# Mutating a 68-residue minibinder against an Hpt domain-containing protein

The target is an Hpt domain-containing protein from an unclassified Arthrobacter.

Target sequence: MMHRGGQPRLIALGTLLDLSEQMGARTCRQYIGNYLSMWDGRFTRLVQAVEHQDFDAAMDVVLSIKISSHMAGAERLSALASQAQDLVAAYDLAGLRNMVQTIDRCGTETMSFLSASLDVEVSR

Starting binder, the first template: MDFAREMKRLYFEGIFLADDPETQDALDRAYYRALETERRNPDDPELLERAVRRMERLVEEVRRRARR

Backbone model:
Amino acid sequence: MMHRGGQPRLIALGTLLDLSEQMGARTCRQYIGNYLSMWDGRFTRLVQAVEHQDFDAAMDVVLSIKISSHMAGAERLSALASQAQDLVAAYDLAGLRNMVQTIDRCGTETMSFLSASLDVEVSR
Amino acid sequence: MDFAREMKRLYFEGIFLADDPETQDALDRAYYRALETERRNPDDPELLERAVRRMERLVEEVRRRARR
Repeated sequence: MMHRGGQPRLIALGTLLDLSEQMGARTCRQYIGNYLSMWDGRFTRLVQAVEHQDFDAAMDVVLSIKISSHMAGAERLSALASQAQDLVAAYDLAGLRNMVQTIDRCGTETMSFLSASLDVEVSR
Repeated sequence: MDFAREMKRLYFEGIFLADDPETQDALDRAYYRALETERRNPDDPELLERAVRRMERLVEEVRRRARR
């Protein structure tokens, strides 16, 4: 459970620092690059799964978004994916359609932040 | 055993070796299911060890494909 009283942060820099310390800064940067490159495909898969009412496919992709976002420090997007997971398990199509719009906005903001961070070359 | 740390190590090894979306999604799902196993079965170290070994086998298969 993320926390009860507020919206998760867009990006948890502490998570990225932990990853960098454990695996190295180059490894962390490579993961973030892969994460960025995968986003359009993951979001398209989510939209298609919801449009076709394919709850198995929807579950697969929301889990991928949840876990990859958690690893990248994208806490807000990961929390939205977790909420989407609950909606898929409940077969709540209307809730999923609303969540897709929220995920789109948050995902766009998340990817823009991470991409800008890579382009400017995060200094430490 | 530090289950979370070992699963993270294996997950990243697999992700960096995989170059296709399907394999990366499989690694994501395996990591998620391993964390769910821990959450649902905190007192069952044998299930946790099996989850680690499943991830190890998946990563070994990814490693094998990357060498070809």

Every structure and every binding outcome below is computed; nothing here has been measured.

## Tyr11 to Met, Ile15 to Trp, Asp25 to Val

Tyr11 to Met, Ile15 to Trp and Asp25 to Val on the binder: predicted binding goes down vs. the template, which stays as it is. In the template, helix 1 places Tyr11 against target Tyr31 and Met71, with a hydrogen bond to Tyr31, and Ile15 also packs on Tyr31. On helix 2, Asp25 forms salt bridges with target Arg42 and Arg45 and hydrogen-bonds Ser64. The mutant's modelled placement is too uncertain to read new contacts from. Met and Val can't replace those polar interactions, which may be part of the problem, but the three substitutions can't be separated.

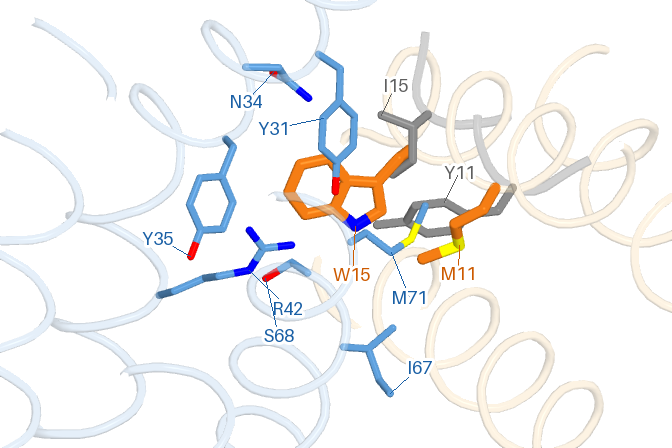
Tyr11 to Met and Ile15 to Trp, with the old side chains in gray, the new ones in orange and target residues including Tyr31, Asn34 and Met71 in blue. The close-ups each come from a single predicted structure, whose polar contacts are dashed; the description keeps to bonds found in a majority of the models.

## Lys8 to Arg, Tyr32 to Arg

Lys8 to Arg plus Tyr32 to Arg, and the consequence for complex formation is a predicted loss, so neither is kept. Lys8, on helix 1, packs on target Met71. Tyr32, on helix 2, covers target Leu63 and Ile67 and hydrogen-bonds Gln85. Again the model gives no reliable new contacts. Lys to Arg preserves the positive charge, whereas Tyr to Arg puts a charge beside two greasy residues, so the second change looks the likelier culprit; that is only an inference.

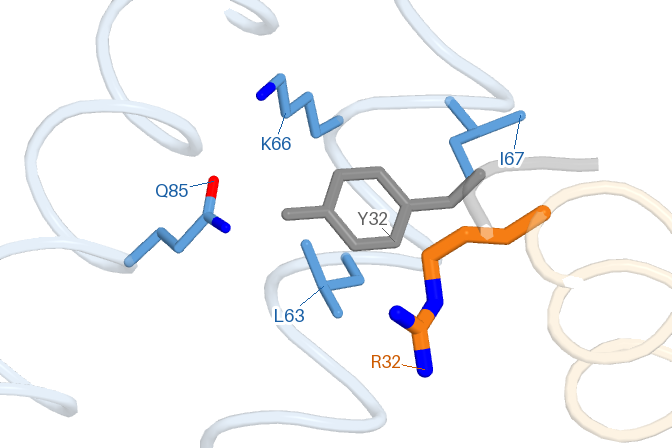
Tyr32 to Arg, shown with target Leu63, Lys66, Ile67 and Gln85.

## Lys8 to His, Asp28 to Thr

Introduce Lys8 to His and Asp28 to Thr and what you get is a predicted decline in binding; the template is unchanged. Asp28 sits on helix 2, where it forms a salt bridge with target Arg42 and packs on Ser64. Thr has no charge to offer Arg42, a plausible reason for the decline. With the mutant's pose unresolved and Lys8 altered too, it stays a guess.

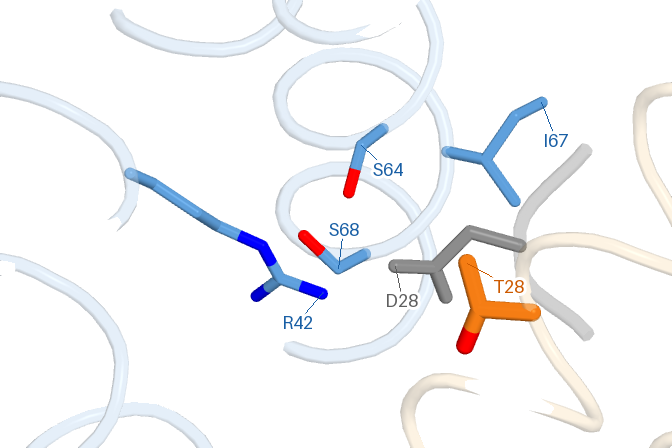
Asp28 to Thr, shown with target Arg42, Ser64, Ile67 and Ser68.

## Phe16 to Arg, Asp28 to Asn, Tyr32 to Arg

Phe16 to Arg, Asp28 to Asn and Tyr32 to Arg on the binder: predicted binding is about flat vs. the template, and none is carried forward. Phe16 normally packs on target Thr27, Gln30 and Tyr31; Arg16 makes only slight contact with Met23 and Thr27. Asn28 loses the Arg42 salt bridge, while Arg32 still packs on Ile67. The whole binder shifts, and Lys8, Tyr11 and Phe12 lose contacts as well. Those losses don't explain a level result.

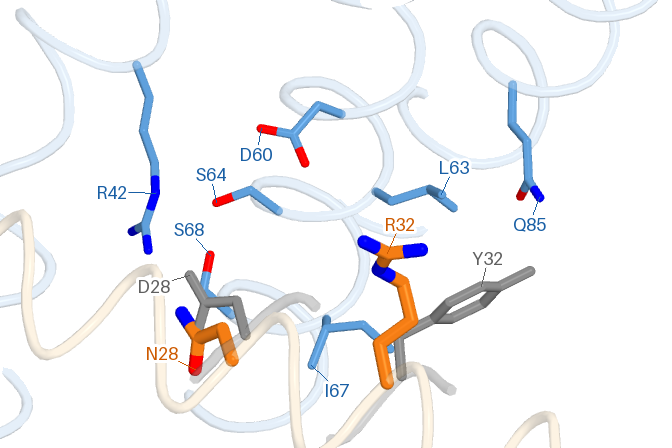
Asp28 to Asn and Tyr32 to Arg, shown with target Arg42, Asp60, Leu63, Ser64, Ile67 and Gln85.

## Asp25 to Ile, Asp28 to Glu

Asp25 to Ile with Asp28 to Glu, and the consequence for complex formation is a predicted gain. Both substitutions enter the template. Ile25 gives up the salt bridges to target Arg42 and Arg45 and packs on Asp60 instead. Glu28 keeps the Arg42 salt bridge, gains a hydrogen bond to Ser64 and reaches Ile67. Since Glu28 still supplies a negative charge for Arg42, the acid at 25 may be dispensable, though this pair alone can't say which substitution helps.

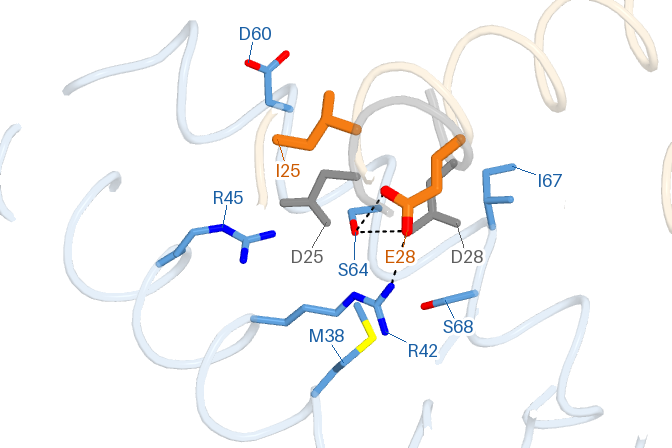
Asp25 to Ile and Asp28 to Glu, shown with target Met38, Arg42, Arg45, Asp60, Ser64 and Ile67.

## Glu28 to Asp

Introduce Glu28 to Asp and what you get is a predicted improvement in binding, so Asp28 returns to the template. Its own contacts are the same as those of Glu28: Arg42, Ser64 and Ile67 on the target. The differences lie elsewhere: Tyr11 regains its hydrogen bond to target Tyr31, and Pro21 now packs on Met38 and Gly41. The shorter acid may let its neighbours settle better. This reversal is also informative about position 25, because the template now differs from the starting binder only by Ile25. That substitution is therefore predicted to help by itself.

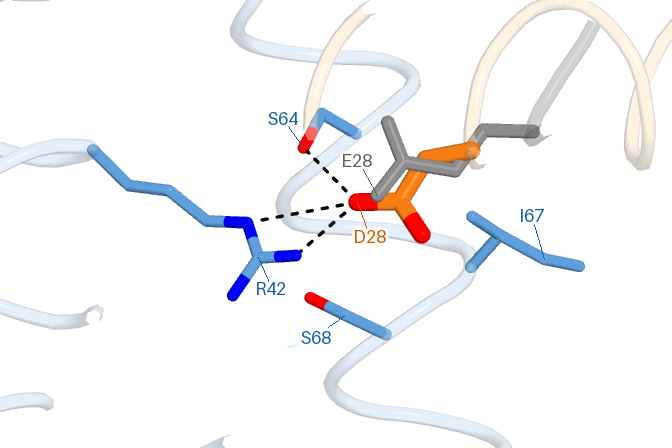
Glu28 to Asp, shown with target Arg42, Ser64, Ile67 and Ser68.

## Asp20 to Phe, Arg29 to Asp, Leu35 to Val

Asp20 to Phe, Arg29 to Asp and Leu35 to Val on the binder: predicted binding falls far below the template, which stands. Positions 20 and 35 have little contact with the target before or after. Arg29, on helix 2, forms a salt bridge with target Asp60, and Asp29 sets one negative charge near another. That repulsion is the likeliest cause, although the trio was only modelled together.

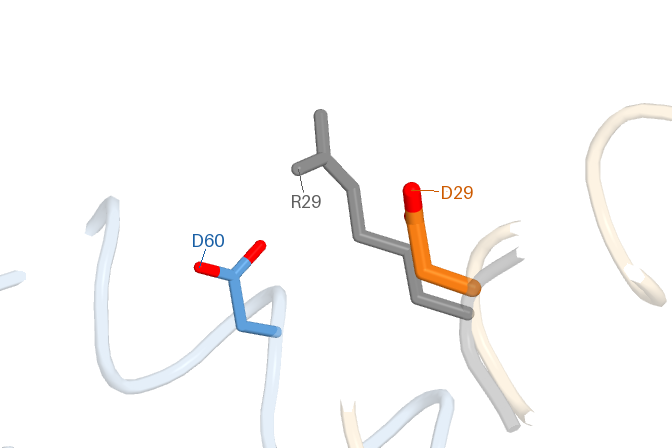
Arg29 to Asp, shown with target Asp60.

## Tyr11 to Glu, Ile25 to Leu

Tyr11 to Glu plus Ile25 to Leu, and the consequence for complex formation is a large predicted loss; both are dropped. Tyr11 touches target Tyr31 and Met71, and Ile25 packs on Asp60 and Ser64. Ile to Leu is a mild change of shape, while Glu brings a charge to a largely aromatic and greasy patch. Glu11 is thus the stronger suspect, but the model offers no dependable pose to check it against.

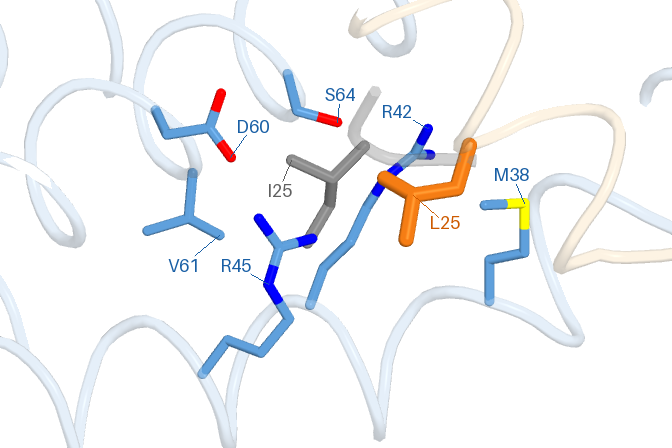
Ile25 to Leu, shown with target Met38, Arg42, Arg45, Asp60, Val61 and Ser64.

## Lys8 to Leu, Phe16 to Asp, Tyr32 to Phe

Introduce Lys8 to Leu, Phe16 to Asp and Tyr32 to Phe and what you get is a predicted decline in binding, leaving the template alone. Leu8 packs on target Met23 and Met71 but loses Lys8's hydrogen bond to Gln22. Phe32 keeps the greasy contacts and loses the hydrogen bond to Gln85. Asp16 retains only a faint touch on Gln30, where Phe16 had also packed on Thr27 and Tyr31. A small charged side chain is probably a poor replacement there, though the blame may be shared.

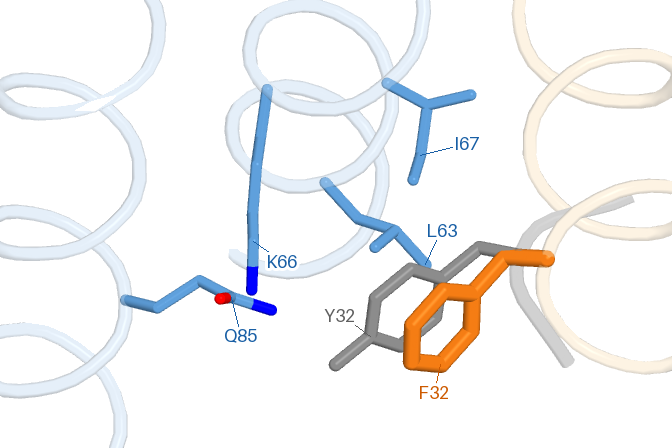
Tyr32 to Phe, shown with target Leu63, Lys66, Ile67 and Gln85.

## Lys8 to Val, Asp28 to Ala

Lys8 to Val and Asp28 to Ala on the binder: predicted binding is far down vs. the template, so neither stays. Each removes a charged side chain with a polar role: Lys8 hydrogen-bonds target Gln22, and Asp28 engages Arg42 and Ser64. Val and Ala can do neither job, which may explain the size of the drop, but the mutant's contacts can't be modelled with confidence.

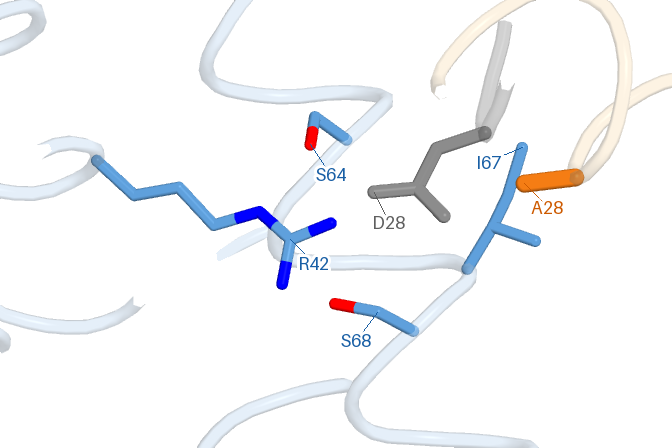
Asp28 to Ala, shown with target Arg42, Ser64, Ile67 and Ser68.

## Phe12 to Val, Phe16 to Leu

Phe12 to Val with Phe16 to Leu, and the consequence for complex formation is a predicted gain; both join the template. Val12 still packs on target Met23, Tyr31 and Met71, losing only Leu19. Leu16 trades Thr27 and Tyr31 for Asn34 and keeps Gln30. Arg5 gains a hydrogen bond from its backbone to Gln22, while Tyr11 loses its own to Tyr31. Smaller greasy side chains may let helix 1 fit better, but the pair isn't separated.

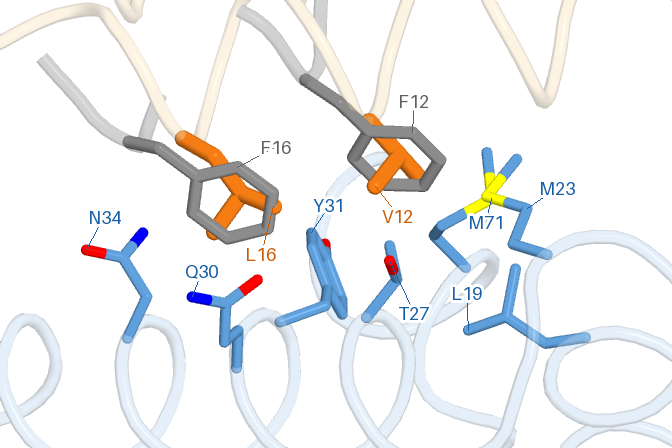
Phe12 to Val and Phe16 to Leu, shown with target Leu19, Met23, Thr27, Gln30, Tyr31, Asn34 and Met71.

## Lys8 to Arg, Pro21 to Arg, Arg67 to Ala

Introduce Lys8 to Arg, Pro21 to Arg and Arg67 to Ala and what you get is a predicted improvement in binding, and all three are carried forward. Arg8 packs on target Asp18, Leu19 and Met71 and hydrogen-bonds Gln22. Arg21 packs on Arg45 despite the matching charges, and position 67 has no steady contact either way. Asp28 loses its salt bridge to Arg42 but not its link to Ser64. Arg8's broader contacts are the most visible benefit, not a proven cause.

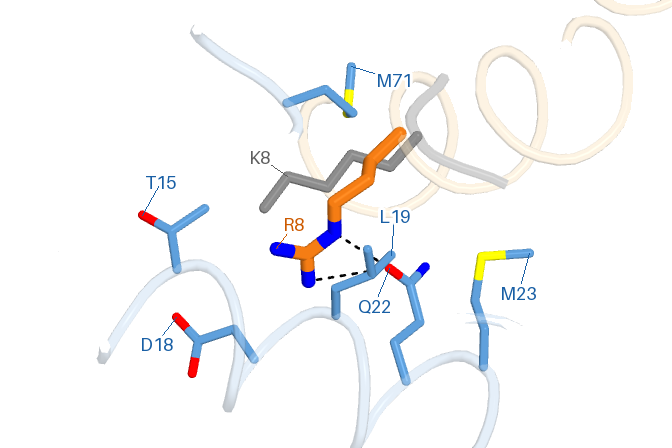
Lys8 to Arg, shown with target Asp18, Leu19, Gln22, Met23 and Met71.

## Arg5 to Glu, Glu6 to Leu, Asp28 to Glu

Arg5 to Glu, Glu6 to Leu and Asp28 to Glu on the binder: predicted binding is down vs. the template, which is retained. Glu5 keeps the hydrogen bond to target Gln22, as expected of a backbone interaction. Glu28 even restores the Arg42 salt bridge. Against that, Arg8 no longer packs on Asp18 and Leu19, and Ile25 leaves Asp60. Those losses may outweigh the gain, with no single substitution to blame.

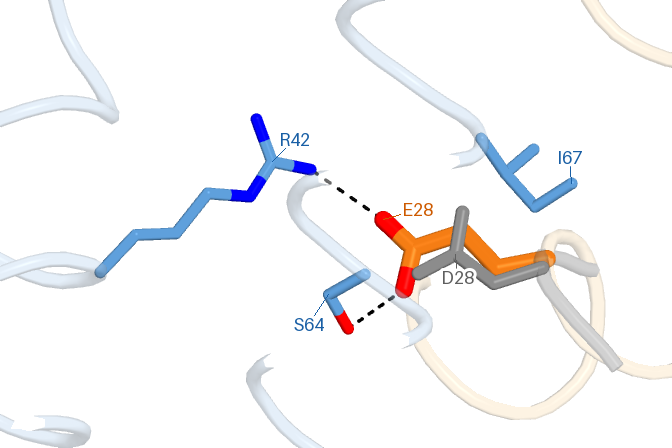
Asp28 to Glu, shown with target Arg42, Ser64 and Ile67.

## Leu16 to Tyr, Arg21 to His, Arg29 to Glu

Leu16 to Tyr, Arg21 to His and Arg29 to Glu together, and the consequence for complex formation is a large predicted loss; the template keeps its residues. Tyr16 holds target Gln30 but not Asn34, and His21 still packs on Arg45. Glu29 replaces a salt bridge to Asp60 with a like charge, the most obvious liability here.

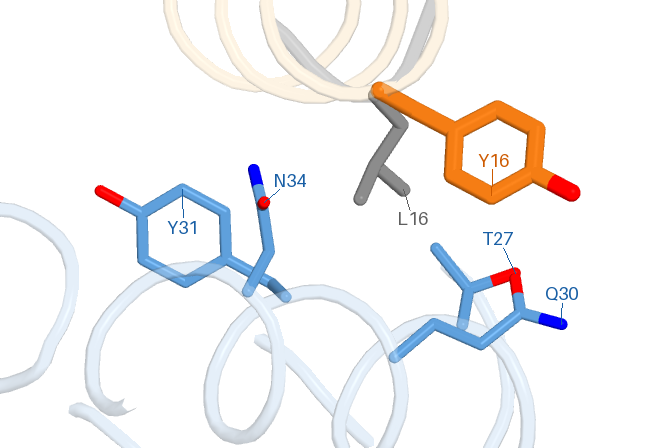
Leu16 to Tyr, shown with target Thr27, Gln30, Tyr31 and Asn34.

## Asp28 to Arg

Introduce Asp28 to Arg and what you get is a predicted decline in binding, so Asp28 remains. Arg28 gains a salt bridge with target Asp60 and packs on Leu63, Ser64 and Ile67, but it loses the hydrogen bond to Ser64. Val12, Tyr31 and Tyr32 each lose a contact too. With nothing else changed, the decline belongs to this substitution: new contacts at one position don't guarantee a better whole.

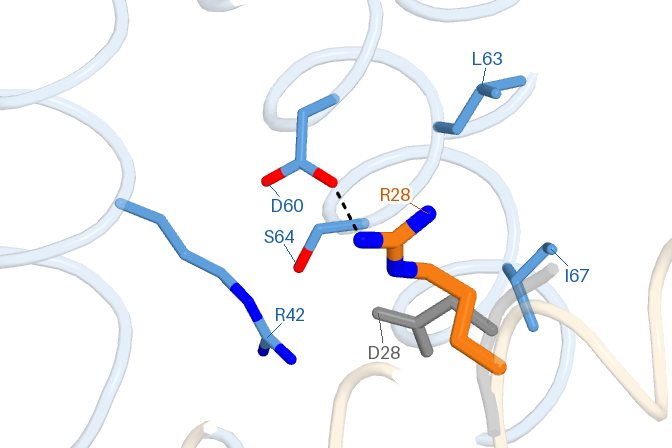
Asp28 to Arg, shown with target Arg42, Asp60, Leu63, Ser64 and Ile67.

## Val12 to Ala, Tyr32 to Phe

Val12 to Ala and Tyr32 to Phe on the binder: predicted binding is about flat vs. the template, and neither is adopted. Ala12 keeps target Met23 but loses Tyr31 and Met71. Phe32 loses the hydrogen bond to Gln85 yet still packs on it, along with Leu63, Lys66 and Ile67. That retained packing may cushion the change.

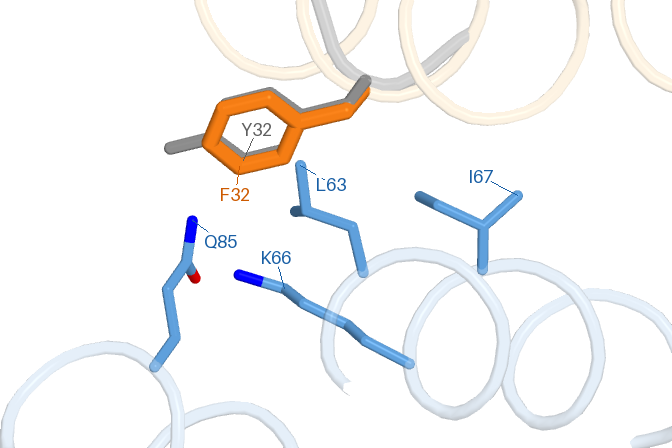
Tyr32 to Phe, shown with target Leu63, Lys66, Ile67 and Gln85.

## The best design and what this target wants

The best design is the template with Arg8, Val12, Leu16, Arg21, Ile25 and Ala67, predicted to bind far better than the starting binder.

Final binder: MDFAREMRRLYVEGILLADDRETQIALDRAYYRALETERRNPDDPELLERAVRRMERLVEEVRRRAAR

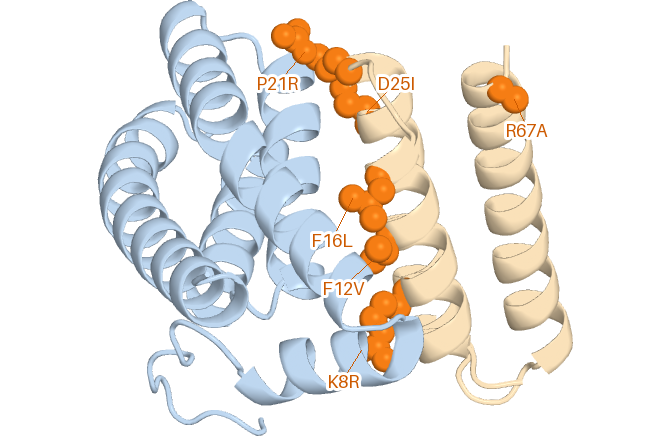
The whole final complex, with the target in pale blue, the binder in pale orange and the side chains that differ from the start as orange spheres.

The predictions favor a helix 1 face with Tyr11, Val12, Ile15 and Leu16 against target Met23, Tyr31, Met71 and their neighbours. Moderate greasy side chains suit 12 and 16, though those gains came as a pair. Charge at 11 or 16 never appears in an improved mutant. At position 8, a long, positive side chain that reaches Gln22 looks best, with Arg favored only as part of a group.

On helix 2, Ile25 has the clearest support. Asp28 is preferred over Glu and Arg in direct comparisons, and its steadiest partner is Ser64. Keep Arg29 positive opposite Asp60: both acidic replacements sit in mutants with large predicted losses. Position 32 wants an aromatic residue over Leu63 and Ile67; Tyr adds a hydrogen bond to Gln85, but Phe may serve nearly as well.